User: The target is an archaeal SUF system NifU family Fe-S cluster assembly protein.

Target sequence: MSEQDQLTEEQEIYKENIIDHYKNPHNKCKLKNSTHTEKGINPMCGDHIVIYLHVTNDTITDVSFEGDGCAISQASISLLTDAIKGKKVTDALKLTESDIYELLGIPISHTRRKCALLSLTTLKKALE

Starting minibinder: NKEEDEQLLLMMIEMQNMLHDMPDEFAQMGDSPEIKEILKMLREMMKMLREMMKMLRDYMNSN

Predicted structure:
């Protein structure tokens, strides 16, 4: 593939997974009847999120988040909350860094891992 | 137009990614006063970029 084709492909991935979820995040609201609430921060860049979960019988029946941060961190938590709604707590705890990278659909460099993974680390803390 | 606005937002996201990468790179170079000042400048640039990106997003979602 040429360099030009690779840039267009990157733009489409950013459009679908990053831009759209940054502009119109899914599940971004407060959850009034949350059973679990956890804050996550990335102190180097000031990213912060709050995850709200409603768990019944080992099932995540509802999930939401609030916060502010870089486009990758916001898209990551938007995508993650979609993926875990209705999932069992035990299954959500099995999620890995690779699962987050797959949700984002773009290559994640070592230095961007903190942004991409804030969502997962915060989720796992909420479920501890 | 909508396509131009999305391209601008994409460019800002790429700039944001570069600024996220730079603090770790500079911190690995040392802990001198000069490095600390660079890190402070990078944090201020990131804050400003984040505010501009929110303004562009709000504009695009309003139109």
């Amino acid at each position: 593939m040429s360099e030009q084709d690779q840039l267009t492909e990157e733009q489409e991935i950013y459009k679908e997974n990053i831009i759209d979820h940054y502009k119109n995040p899914h599940n971004k609201c407060k959850l009034k009847n949350s059973t679990h609430t956890e804050k996550g921060i990335n102190p180097m860049c000031g990213d912060h999120i709050v995850i709200y979960l409603h768990v019944t019988n080992d099932t995540i029946t509802d999930v939401s988040f609030e916060g502010d941060g870089c486009a990758i961190s916001q898209a990551s938590i938007s995508l993650l909350t979609d993926a875990i709604k209705g999932k069992k707590v035990t299954d959500a705890l099995k999620l890995t860094e690779s699962d987050i990278y797959e949700l984002l659909g773009i290559p994640i460099s070592h230095t961007r891992r903190k942004c991409a993974l804030l969502s997962l680390t915060t989720l796992k803390k909420a479920l501890e | 137009n909508k396509e131009e606005d999305e391209q601008l937002l994409l460019m800002m996201i790429e700039m944001q990614n570069m600024l996220h990468d730079m603090p770790d790179e500079f911190a690995q170079m040392g802990d001198s006063p000069e490095i600390k000042e660079i890190l402070k400048m990078l944090r201020e640039m990131m804050k400003m970029l984040r505010e501009m990106m929110k303004m562009l997003r709000d504009y695009m979602n309003s139109n």

Model: All structures and binding effects here are computed rather than measured, so they may be mistaken.

User: What do the binder substitutions Q16→E and P23→Y do as a first step?

Model: Together they are predicted to boost binding, and this design becomes the parent, the base for further substitutions. Both sit on helix 1. Y23 rests against target M44, which proline only grazes. E16 stays against target C70 but loses glutamine's hydrogen bond to the target's A71 backbone. The larger tyrosine surface may help, though the contacts do not clearly explain the gain.

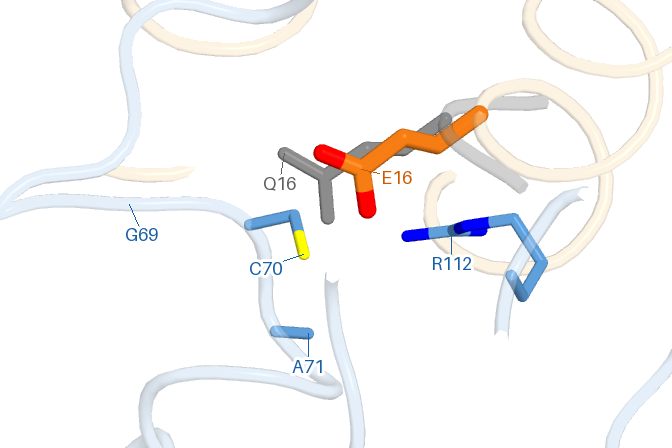
Q16→E near target C70, A71 and R112, with the old side chain gray, the new one orange and target residues blue. In every panel, a dashed line is a polar contact in that particular model; the text counts only contacts that most of the models share.

User: What about I13→F and E14→M, also on helix 1?

Model: This pair is predicted to boost binding greatly, and both are carried forward. Isoleucine meets only target A71, whereas F13 also reaches Y14, I18, I19, I72 and I106. M14 lies against target Q11 and Y14, where glutamate has no lasting partner. Filling a hydrophobic pocket with an aromatic ring is a plausible reason, although methionine may contribute, and binder E16 also shifts onto target R112.

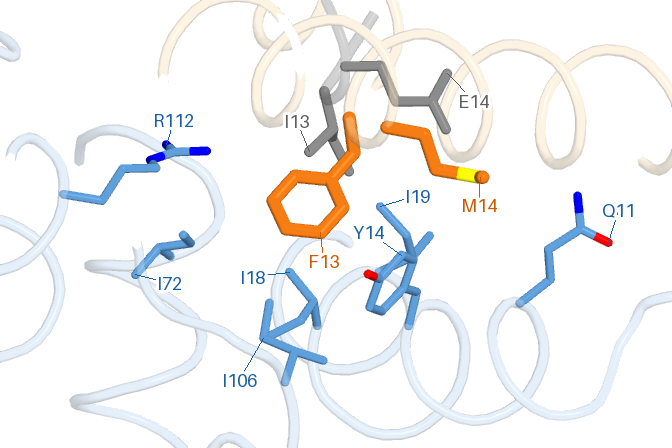
I13→F and E14→M with target Q11, Y14, I18, I19, I72 and I106.

User: How does the step with L10→T and M53→L fare?

Model: Predicted binding is about unchanged, so the parent stays. On helix 1, T10 keeps target I19 and trades Y14 for Q11 and K15. On helix 2, L53 only brushes target Y22, which methionine leans on. Contacts gained near the target's N-terminus may offset the looser packing.

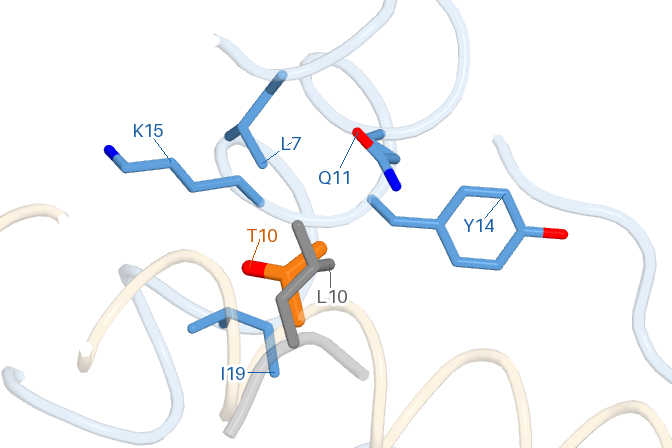
L10→T beside target Q11, Y14, K15 and I19.

User: And F13→A with Y23→H?

Model: They are predicted to diminish binding and are dropped. Alanine retains target Y14 but cannot reach A71 or the surrounding isoleucines, and histidine loses tyrosine's contact with target T111. Emptying the hydrophobic pocket is a likely cost, though the two effects cannot be separated.

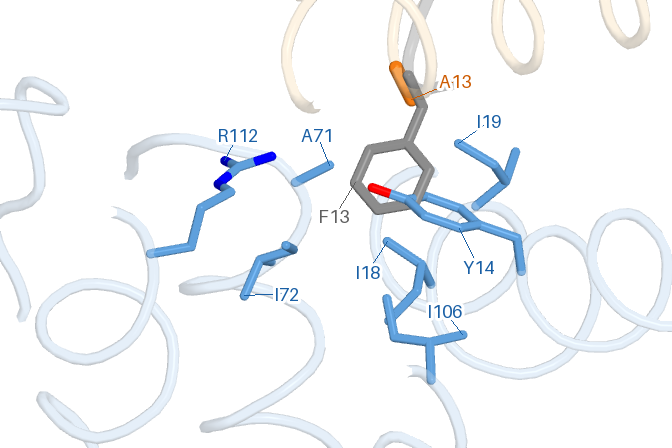
F13→A among target Y14, I18, I19, A71, I72 and I106.

User: What happens with N17→F, H20→S, R50→H and K54→R?

Model: The set is predicted to diminish binding, leaving the parent in place. On helix 1, F17 exchanges a hydrogen bond to target R112 for packing against I106 and P107, and S20 bonds to target S109 instead of T111. On helix 2, H50 bonds to target R112 but loses arginine's bonds to the M44 and C45 backbone, while R54 lacks lysine's salt bridge to target D68. The new contacts apparently do not repay the polar ones lost.

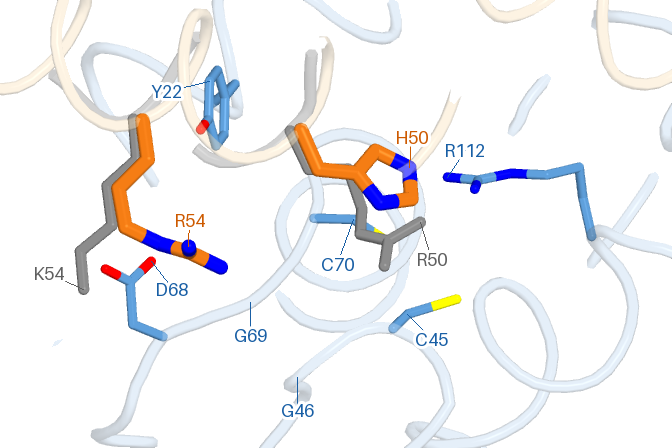
R50→H and K54→R near target Y22, C45, D68, C70 and R112.

User: Suppose the step is E16→I with R57→W.

Model: That is predicted to diminish binding sharply, and neither is kept. No reliable bound arrangement emerges, so only the old contacts offer clues. In the parent, binder E16 forms a salt bridge with target R112, and R57 on helix 2 forms one with target D68. Hydrophobic replacements can supply neither, which may explain the drop.

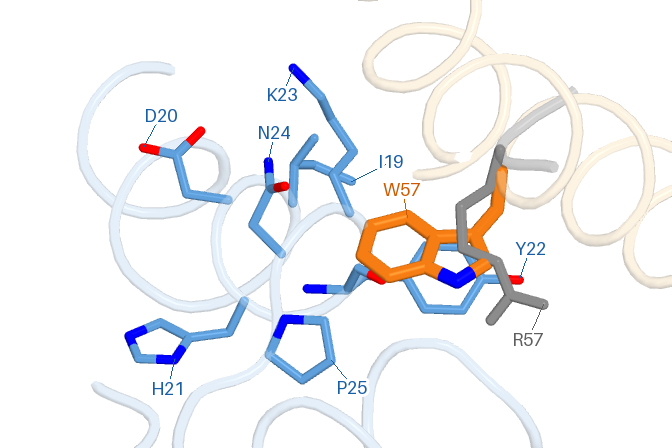
R57→W, with the variant laid onto the parent's pose, near target Y22, K23 and N24.

User: What comes of E6→A, L10→M, M53→W and N61→T?

Model: These are predicted to diminish binding severely, and the parent stands. The binder's placement is uncertain. In the parent, E6 and N61 make polar contacts with target K23, L10 meets target Y14 and I19, and M53 meets target Y22. Alanine removes a salt bridge and tryptophan may be too bulky, but no single substitution can be blamed.

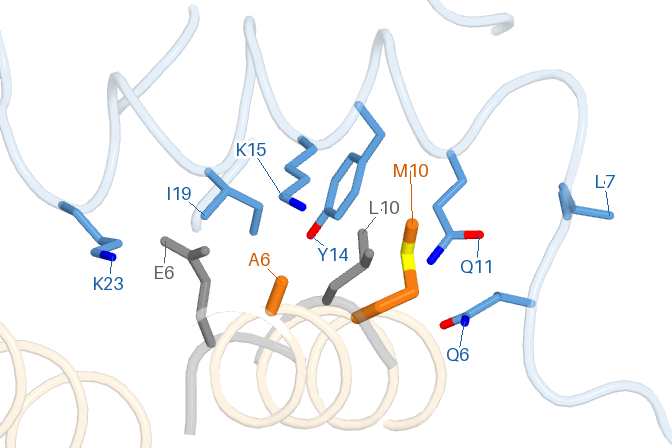
L10→M and E6→A with target Y14, K15, I19 and K23.

User: How about Q7→E and R50→K?

Model: They leave predicted binding roughly level and are not adopted. Position 7 on helix 1 hardly engages the target with either side chain. K50 keeps arginine's bond to the target's C45 backbone, loses the one to M44 and adds a salt bridge to D47. Either long, positive side chain seems to suit this site.

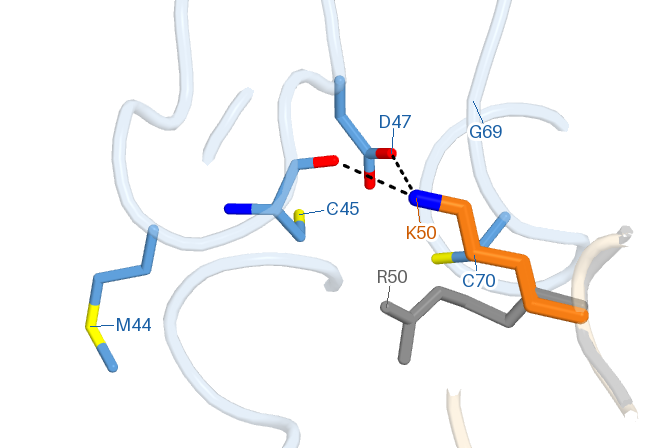
R50→K beside target M44, C45, D47 and C70.

User: What is the effect of L9→M with F13→S?

Model: The pair is predicted to diminish binding greatly and is set aside. M9 on helix 1 touches target I19, Y22 and K23, just as leucine does. S13 hydrogen bonds to target Y14 but gives up the rest of the pocket. Serine is the likelier cause, since a small polar group cannot cover the nonpolar surface that phenylalanine buries.

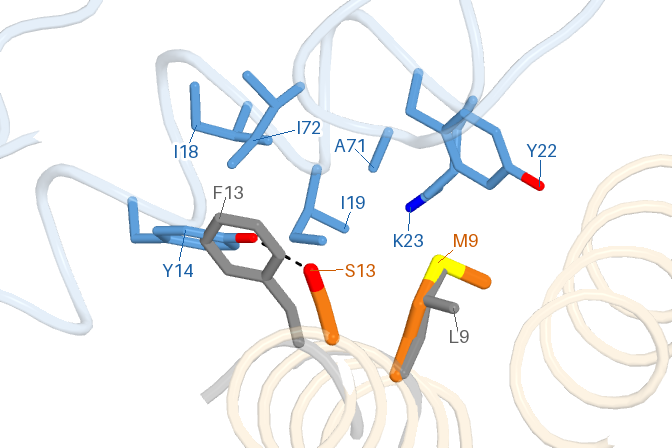
F13→S and L9→M among target Y14, I18, I19, Y22, K23 and I72.

User: And a step combining Q7→R and E16→Y?

Model: It is predicted to diminish binding steeply, so the parent is retained. The modelled complex is too uncertain to show new contacts. Because binder Q7 only skims target Q4 and L7, suspicion falls on tyrosine, which puts a bulky neutral ring where glutamate pairs with target R112.

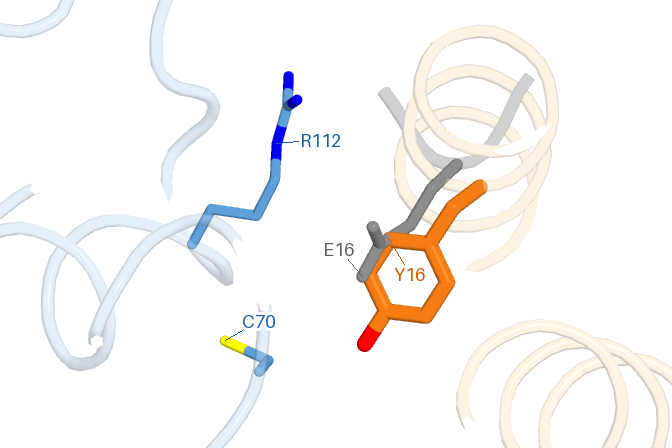
E16→Y near target C70 and R112.

User: What do E16→Q and N17→D give?

Model: They are predicted to diminish binding, and neither goes forward. The negative charge moves one position along the binder: Q16 loses the salt bridge and nearly all contact with target R112, while D17 forms a salt bridge in place of asparagine's hydrogen bond. This suggests that the position and packing of the acid matter, beyond simply having a charge nearby.

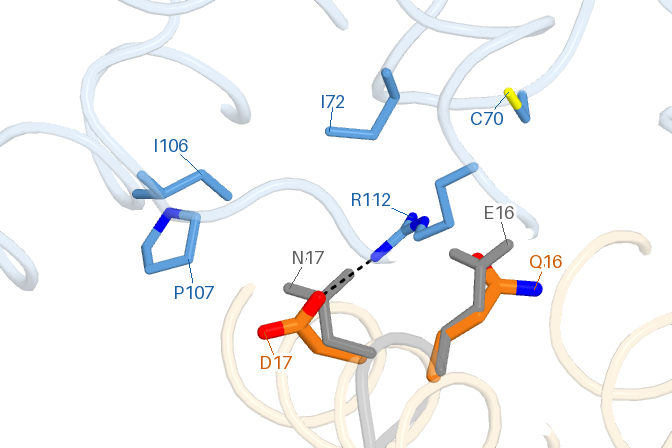
N17→D and E16→Q with target C70, I106 and R112.

User: How do E16→D and M53→I compare with the parent?

Model: They are predicted to diminish binding markedly and are discarded. There is no trustworthy structure of the complex. Aspartate keeps the charge but may be too short to pair well with target R112, and branched isoleucine may fit target Y22 less well than flexible methionine. Either or both could be responsible.

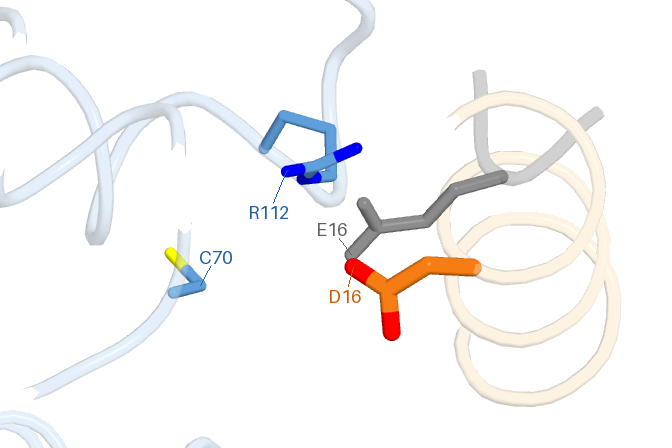
E16→D beside target C70 and R112.

User: What about E6→K, Q7→F, M60→F and N61→K?

Model: This step is predicted to diminish binding, so the parent continues. On helix 1, K6 turns a like-charge encounter with target D20 into a salt bridge, and F7 meets target L7. On helix 2, F60 still touches target K23, but K61 loses asparagine's bond to its backbone. Binder L9 and R57 also slip off K23, and the salt bridge from E6 is gone, so a looser hold on that target lysine may outweigh the gains.

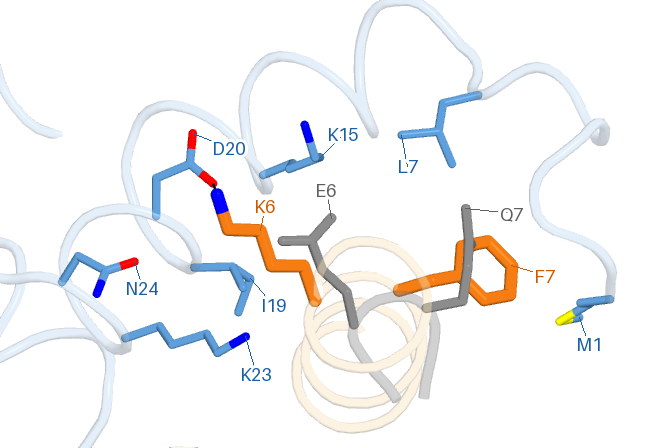
E6→K and Q7→F near target L7, K15, I19, D20 and K23.

User: And if the substitutions are L9→W and M53→Y?

Model: They are predicted to diminish binding drastically and are not kept. The binder cannot be placed with confidence. In the parent, L9 and M53 converge on target Y22 from different helices, so two large rings could well crowd that shared space.

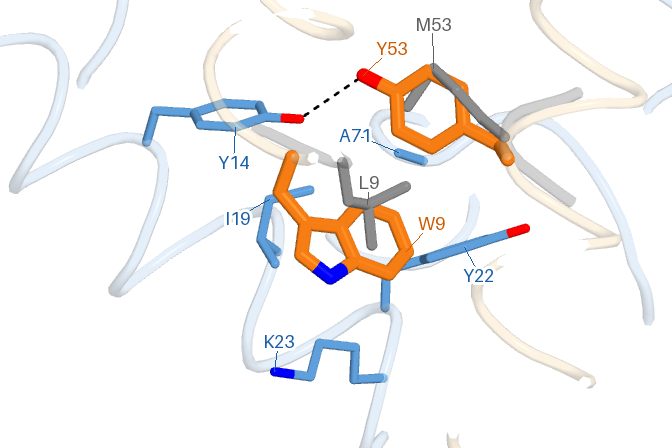
L9→W and M53→Y around target I19, Y22, K23 and A71.

User: What follows from M14→F and R57→K?

Model: The combination is predicted to diminish binding, and the parent holds. F14 meets the same target residues as methionine, Q11 and Y14. K57 stays against target Y22 and K23 but lacks the salt bridge to D68. Arginine's longer reach may be what matters, though phenylalanine could also carry a cost.

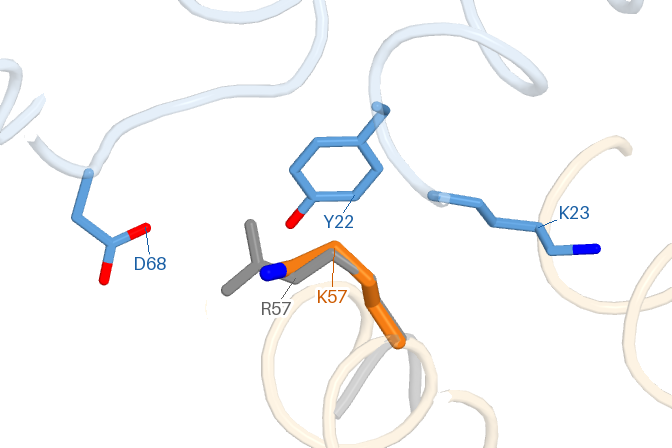
R57→K with target Y22, K23 and D68.

User: How does a step with E6→F, D21→E, R50→K and M55→E turn out?

Model: It is predicted to boost binding, and all four enter the new parent. F6 lies against the target's E16 and I19, giving up a salt bridge to K23 but removing a negative charge beside D20. K50 pairs with target D47 and retains the C45 backbone bond. Before and after, binder position 21 only grazes target S109, and position 55 on helix 2 has no steady partner. Since R50→K makes little difference alongside Q7→E, F6 is a plausible contributor, but it is not isolated.

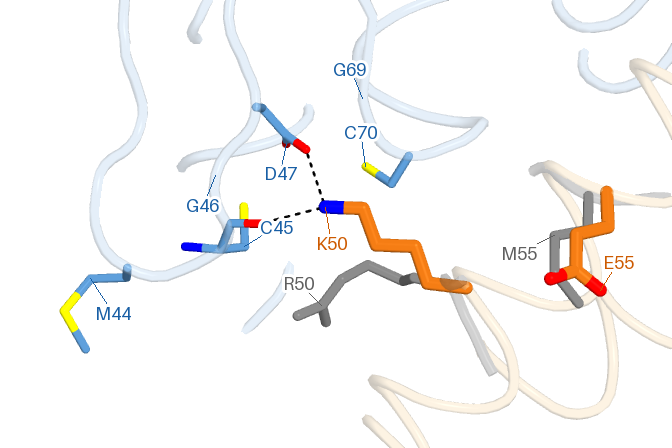
R50→K and M55→E, with target C45, D47, G69 and C70.

User: What about Y23→V and D24→Y on helix 1?

Model: These are predicted to diminish binding and are left out. Valine loses tyrosine's contact with target T111. Y24 still rests on target H110 and T111 but lacks aspartate's hydrogen bond to the H110 backbone. Both losses may loosen this end of the helix.

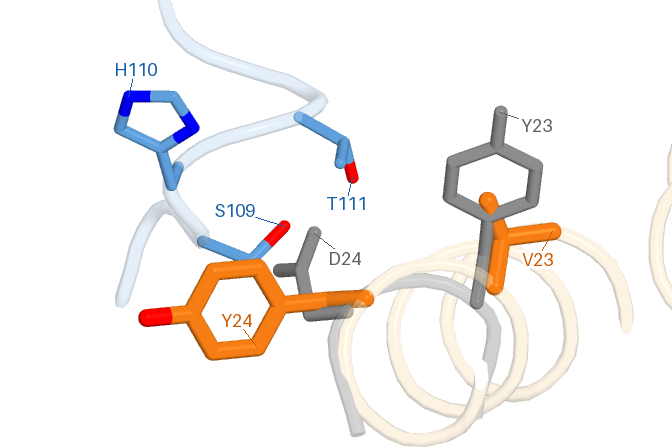
D24→Y and Y23→V beside target S109, H110 and T111.

User: What do F13→Y, K54→I, R57→H and M60→G do?

Model: Together they are predicted to diminish binding heavily, so the parent remains. No dependable binding mode appears. Tyrosine would bring a hydroxyl into the hydrophobic pocket, isoleucine and histidine replace long positive side chains near target Y22 and D68, and glycine removes packing against target K23 and tends to destabilize helices. Any of these could contribute.

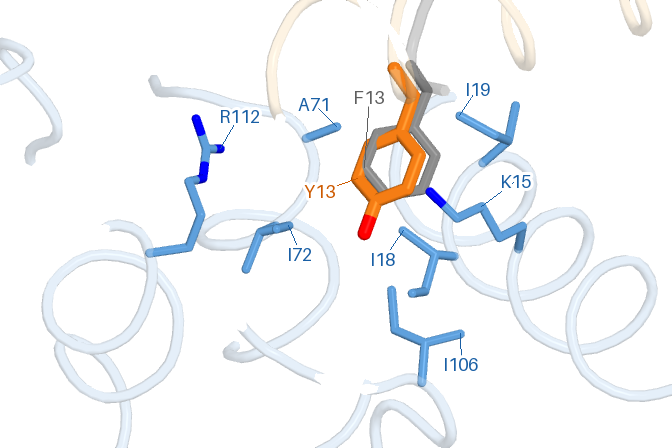
F13→Y among target K15, I18, I19, A71, I72 and I106.

User: Which design is best overall?

Model: It is the one carrying E6→F, I13→F, E14→M, Q16→E, D21→E, P23→Y, R50→K and M55→E. Together these are predicted to boost binding greatly over the start, with a confidently modelled interface.

Final sequence: NKEEDFQLLLMMFMMENMLHEMYDEFAQMGDSPEIKEILKMLREMMKMLKEMMKELRDYMNSN

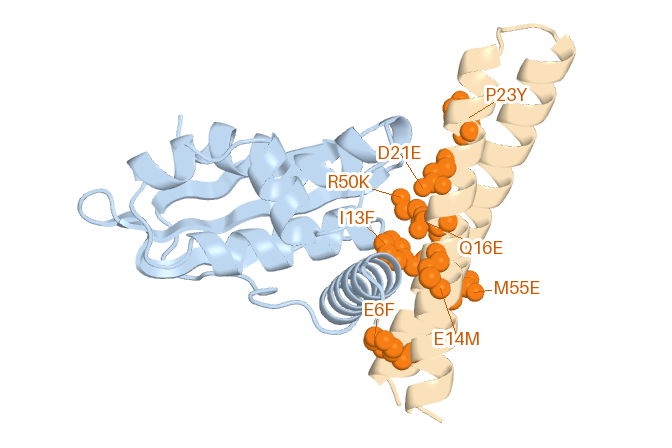
The whole final complex, with the target pale blue, the binder pale orange and side chains that differ from the start as orange spheres.

User: What does this target want from a binder?

Model: The predictions favor a hydrophobic center with well-placed polar contacts around it, though each preference is inferred from substitutions made in groups. On helix 1, they favor phenylalanine at 13, filling the pocket of target I18, I19, A71, I72 and I106, with binder F6, L9 and L10 covering the adjoining target helix. Farther along, binder E16 and N17 engage target R112, while binder H20, Y23 and D24 offer hydrogen bonds and packing around target H110 and T111.

On helix 2, they favor lysine or arginine at 50 near target C45 and D47, methionine or perhaps leucine at 53 beside target Y22, and arginine at 57 reaching target D68. Binder K54 bonds to Y22 through the backbone, and binder M60 and N61 hold target K23.

The predictions argue against small or polar residues at binder position 13, replacing the glutamate at 16, bulky rings at 9 and 53, and giving up the polar contacts of 24, 57 and 61.